Biochemist: Which surface of the target, the mRNA interferase RelE/StbE from Pseudomonadota, does this nanobody cover?

Target: MVALGYVTPMKQVTYTRAAIKTLRRMPANVSVRIVEKVNAYAADPASQANNVTALSGREGIRLRVGDWRVIMDDGTVLAVLEIGPRGGIYK

Starting nanobody: QVQLVESGGGLVQAGGSLKVSCAASGRDFDMLNMAWFRQAPGKEREFVSGITFFDGPKYADSVKGRFTISRDNTKNTVSLQMDSLKPEDTAVYYCAASSYVNLDLSPPSQYEYWGQGTQVTVSS

Structural biologist: A patch of helices and an adjoining strand, including the target's Y15, R17, I20, R24, V32 and V35. Every structure and outcome here is computed, with no laboratory measurement. Nanobody numbering simply follows the sequence.

Biochemist: Any binding penalty from P107L in CDR3?

Structural biologist: Yes, a large predicted penalty, so the parent sequence stays. P107 has no stable target contact, yet the mutant cannot be placed reliably. The contacts don't explain this; proline may help shape the loop.

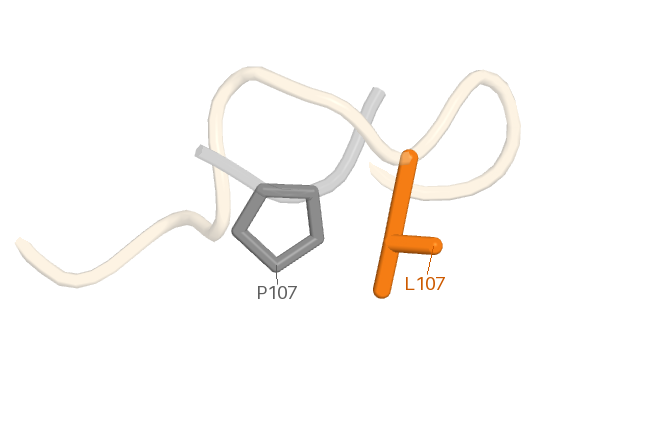
P107L, with no target residue near enough to draw; close-ups show old side chains gray, new ones orange and target residues blue. Each close-up shows one of several predicted models, with close polar atoms joined by dashes; the description keeps to bonds found in a majority of the models.

Biochemist: Are M31K, P57A and V101T together an upgrade?

Structural biologist: Yes, a large predicted upgrade, and this becomes the parent sequence. In CDR3, T101 loses valine's backbone hydrogen bond to target V13 but stays against Y15 and hydrogen-bonds to target N39, which suits its hydroxyl. In CDR1, K31 keeps methionine's packing on target R17 and I20, despite sharing arginine's charge. Position 57 makes no lasting contact either way. Binder D55 also takes over D30's salt bridge to target R24. No single mutation can be credited.

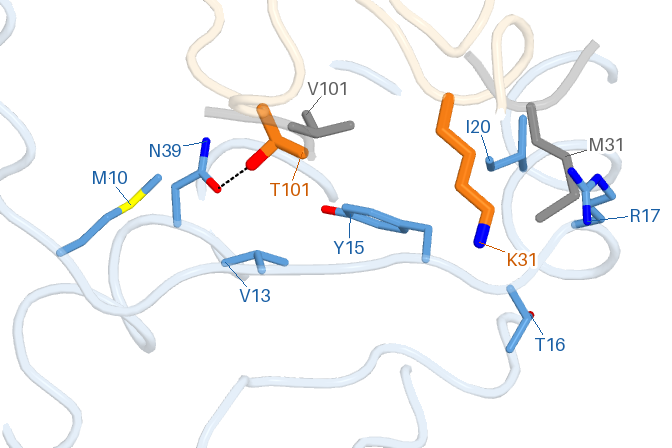
V101T and M31K with target V13, Y15, R17, I20 and N39.

Biochemist: Do F53L, L103W and Y113M bring stronger binding?

Structural biologist: No, predicted binding weakens sharply, with no dependable pose. In the parent sequence, F53 of CDR2 rests on target Y15, I20 and L23, L103 rests on target V35 and E36, and Y113 makes no stable contact. Leucine may underfill the first site, or tryptophan crowd the second.

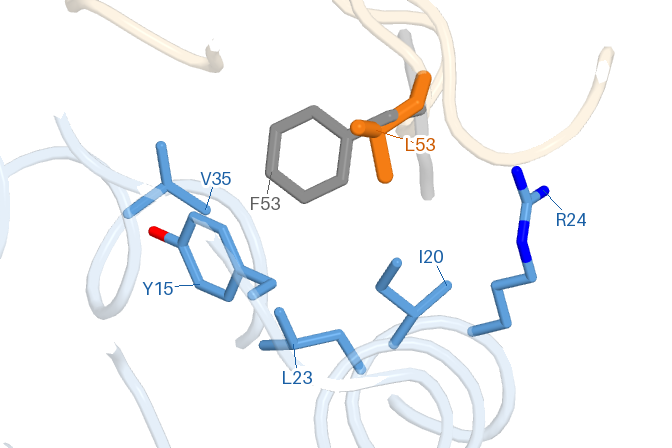
F53L with target Y15, I20 and L23.

Biochemist: Are L103F, S109Y and Y111T bad news for binding?

Structural biologist: Yes, very bad news in the prediction, which finds no convincing placement. Besides L103's packing, these CDR3 mutations put at risk S109's glancing contact and Y111's backbone hydrogen bond, both with target Y6. Again position 103 is enlarged, but its effect isn't isolated.

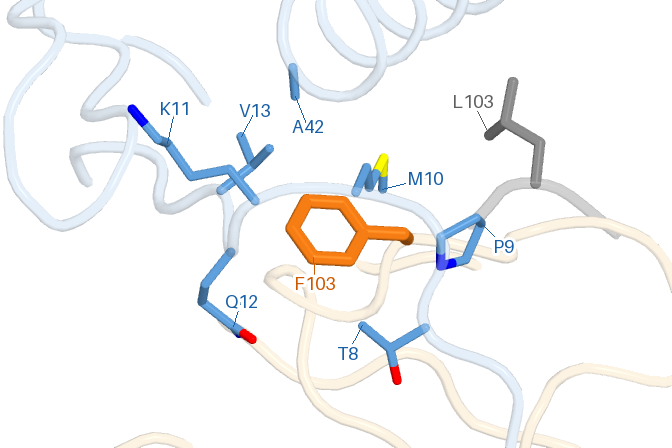
L103F, overlaid on the earlier pose, with target M10, V13 and A42.

Biochemist: Is there a penalty for F53I, Y100P and Y111Q?

Structural biologist: Yes, a large one is predicted. I53 keeps target I20 and the backbone hydrogen bond to R24, but loses Y15 and L23. P100 shifts from target Y6 to Y15, and Q111 loses the hydrogen bond to Y6. Removing three aromatic rings plausibly costs too much contact surface.

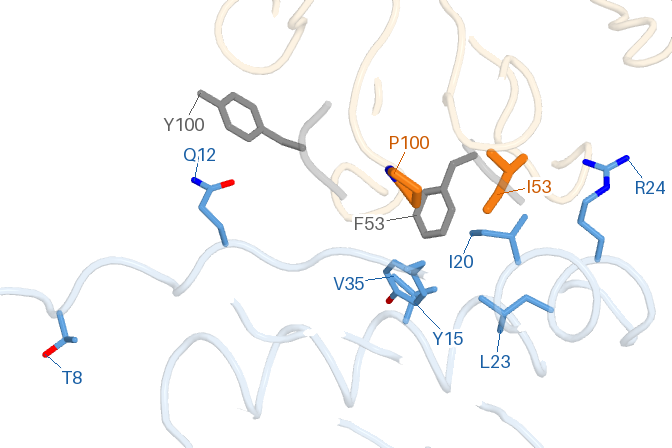
F53I and Y100P with target Y15, I20, L23 and R24.

Biochemist: Is F54L in CDR2 an upgrade?

Structural biologist: No, a predicted downgrade. Phenylalanine spans target L23, S31, V32 and V35, while leucine reaches only L23. Neighbouring binder F53 and D55 lose some packing too. This mostly nonpolar patch seems to need the broader side chain.

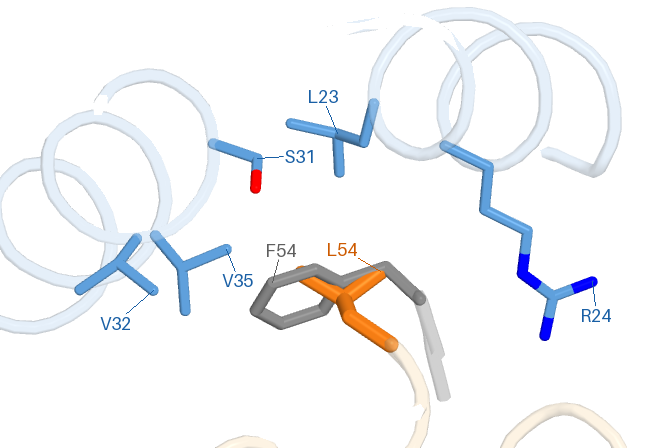
F54L with target L23, S31, V32 and V35.

Biochemist: Does D28S in CDR1 strengthen binding?

Structural biologist: No, predicted binding weakens. Aspartate forms a salt bridge with target R17, whereas the neutral serine makes no lasting contact. The charge pair probably matters.

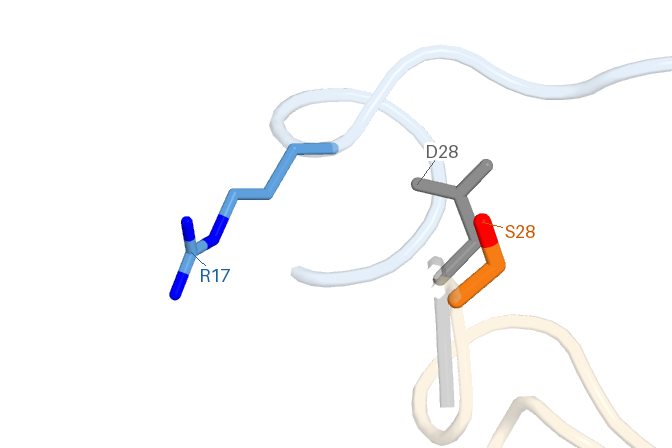
D28S with target R17.

Biochemist: Is D55Q in CDR2 bad news?

Structural biologist: Yes, predicted binding falls steeply and the pose becomes uncertain. D55 lies against target R24 and forms a salt bridge with it. Glutamine is longer and uncharged, so it presumably cannot replace that pairing.

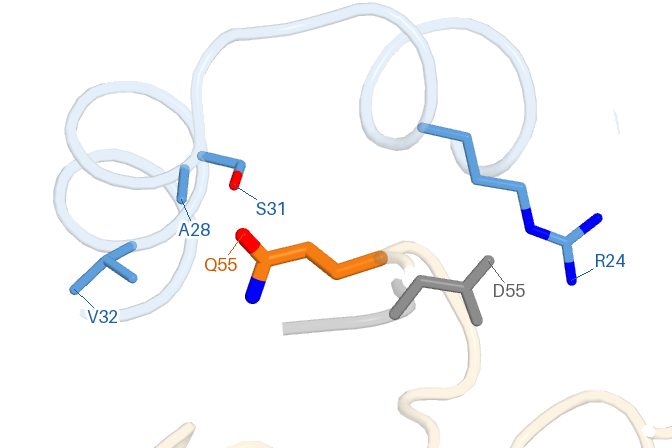
D55Q with target R24, A28, S31 and V32.

Biochemist: Any penalty from P107L, Q110I and E112Q in CDR3?

Structural biologist: None; they are a predicted bonus and join the parent sequence. Q110 only grazes target Y6, while I110 packs against V7, a nonpolar match. L107 now brushes target Y6, and position 112 stays out of steady contact. P107L alone scores poorly in the starting nanobody, so its effect may depend on context, or its companions may outweigh it.

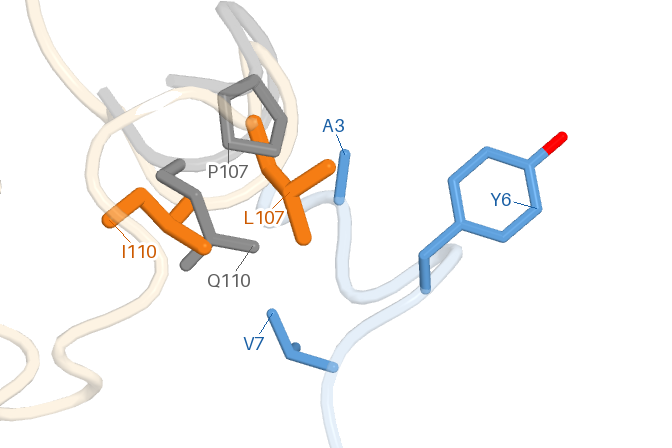
Q110I and P107L with target A3, Y6 and V7.

Biochemist: Are F54E, T101H and D104V an upgrade?

Structural biologist: No, a large predicted downgrade, without a trustworthy pose. Glutamate would put charge on F54's nonpolar patch. Histidine may not fit where T101 meets target V13, Y15 and N39, while D104 only skims target V7. The blame can't be divided.

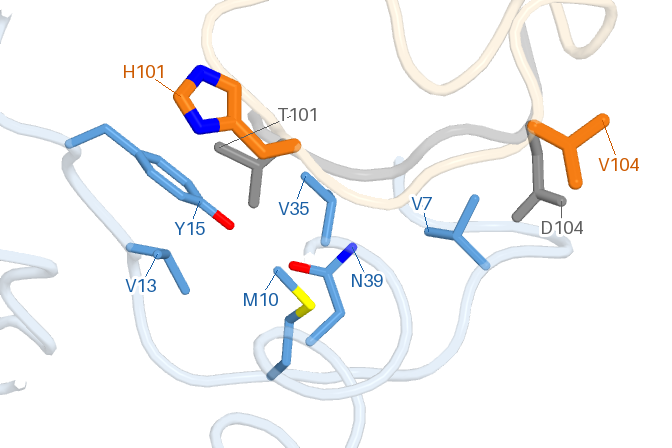
T101H and D104V, overlaid on the earlier pose, with target V7, V13, Y15 and N39.

Biochemist: Does G56V in CDR2 bring stronger binding?

Structural biologist: Yes, stronger binding is predicted, and it enters the parent sequence. Glycine has no stable contact, but valine settles against target A28 and V32. It probably extends the hydrophobic patch beside binder F54.

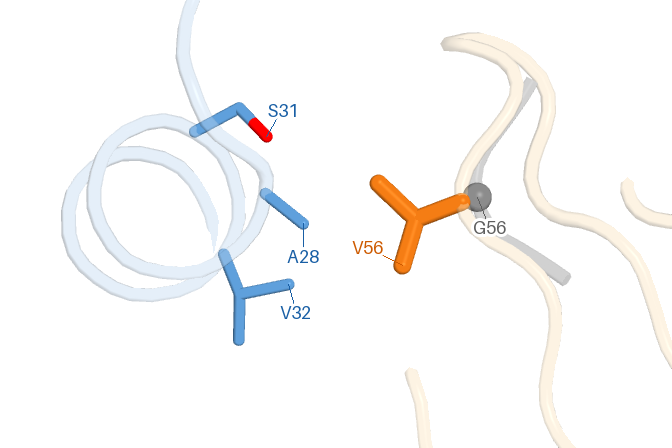
G56V with target A28, S31 and V32.

Biochemist: Is F53I on its own bad news?

Structural biologist: Yes, very bad news for predicted binding, with no reliable placement. Isoleucine is hydrophobic too, but apparently cannot bridge target Y15, I20 and L23 as the flat ring does.

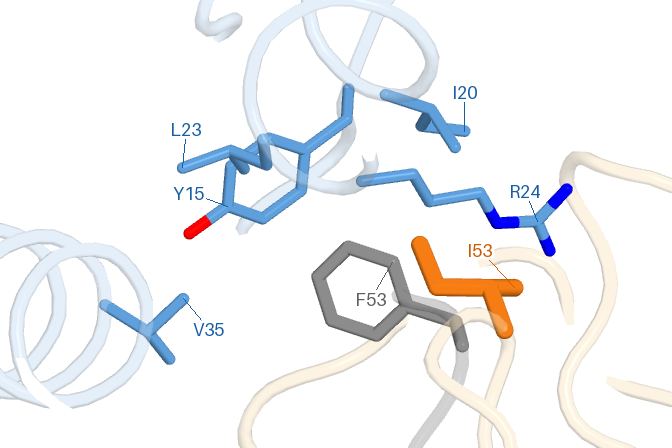
F53I with target Y15, I20, L23 and R24.

Biochemist: Any penalty from T101S?

Structural biologist: None predicted, and no bonus either, so threonine stays. Serine loses the packing on target V13 and Y15 but keeps both hydrogen bonds to N39. That suggests the hydroxyl matters more than the methyl.

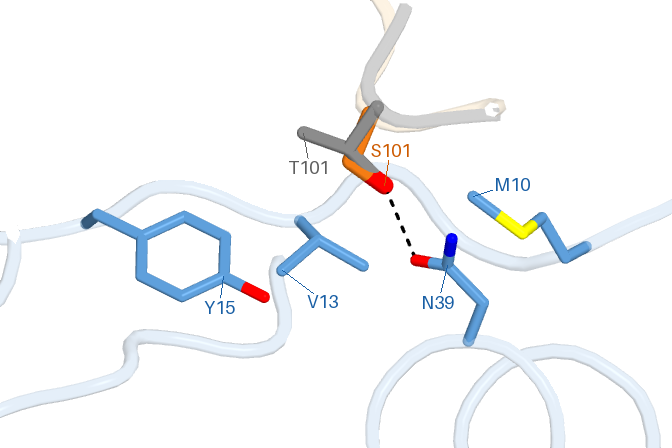
T101S with target V13, Y15 and N39.

Biochemist: Is L103I an upgrade?

Structural biologist: No, a predicted sideways move, and leucine stays. Both isomers rest on target V32 and V35, so branching seems unimportant at this size.

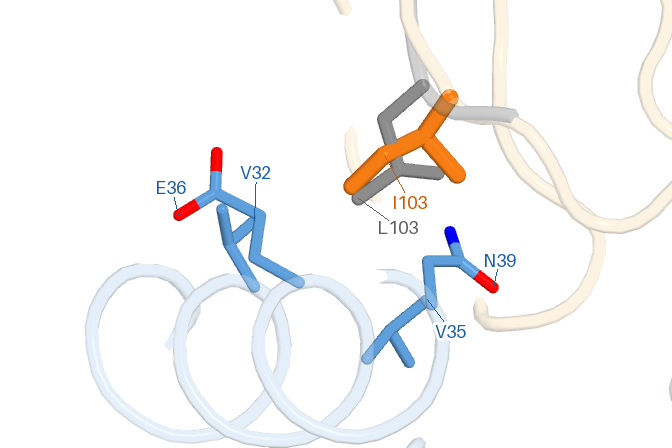
L103I with target V32, V35, E36 and N39.

Biochemist: Do D28N, F53Y and D55L strengthen binding?

Structural biologist: No, predicted binding drops sharply and no pose is convincing. The design removes the acid paired with target R17 and the one lying against R24, and adds a hydroxyl near target I20 and L23. Any of these could hurt.

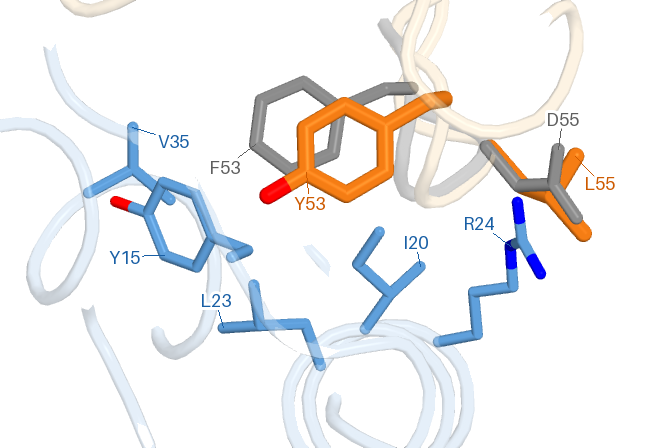
F53Y and D55L, overlaid on the earlier pose, with target Y15, I20, L23 and R24.

Biochemist: Are D30Y, F54Y and T101L bad news?

Structural biologist: Yes, very bad news in the prediction, and the pose shifts. Y30 packs on target R17 and I20, but loses aspartate's salt bridge to R17 and backbone hydrogen bond to R24. Binder D28's salt bridge goes too. L101 keeps target Y15 but loses V13 and N39. Y54 retains phenylalanine's contacts, so the lost polar pairings are the likelier cause.

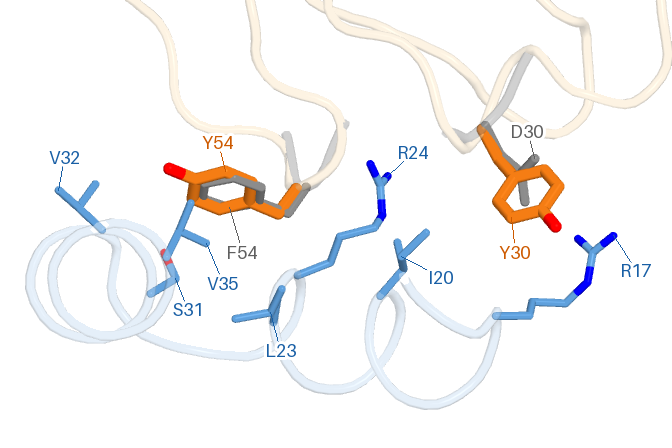
F54Y and D30Y with target R17, I20, L23, R24, V32 and V35.

Biochemist: Which design comes out best?

Structural biologist: The one carrying M31K, G56V, P57A, V101T, P107L, Q110I and E112Q. Its interface is confidently modelled, and its predicted binding far exceeds the starting nanobody's.

Final nanobody: QVQLVESGGGLVQAGGSLKVSCAASGRDFDKLNMAWFRQAPGKEREFVSGITFFDVAKYADSVKGRFTISRDNTKNTVSLQMDSLKPEDTAVYYCAASSYTNLDLSLPSIYQYWGQGTQVTVSS

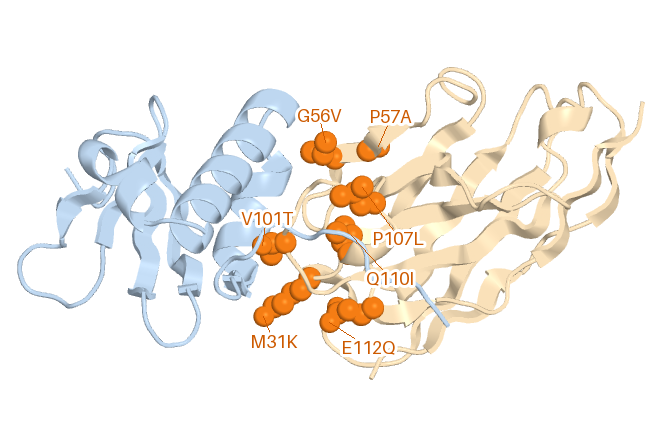
The final complex, with the target pale blue, the binder pale orange and side chains that differ from the start as orange spheres.

Biochemist: What does this target want from a binder?

Structural biologist: The predictions favor a hydrophobic CDR2 core: F53 on target Y15, I20 and L23, F54 on target L23, S31, V32 and V35, and V56 on target A28 and V32. Around it, they favor aspartates at binder 28 and 30 facing target R17, and at 55 beside target R24. In CDR3, they favor threonine or serine at 101 for target N39, and leucine or isoleucine at 103 for target V32 and V35.

They argue against replacing either phenylalanine with an aliphatic residue or neutralizing the aspartates. Bulky residues at 101 and 103 also look risky, though that evidence comes only from combined mutations.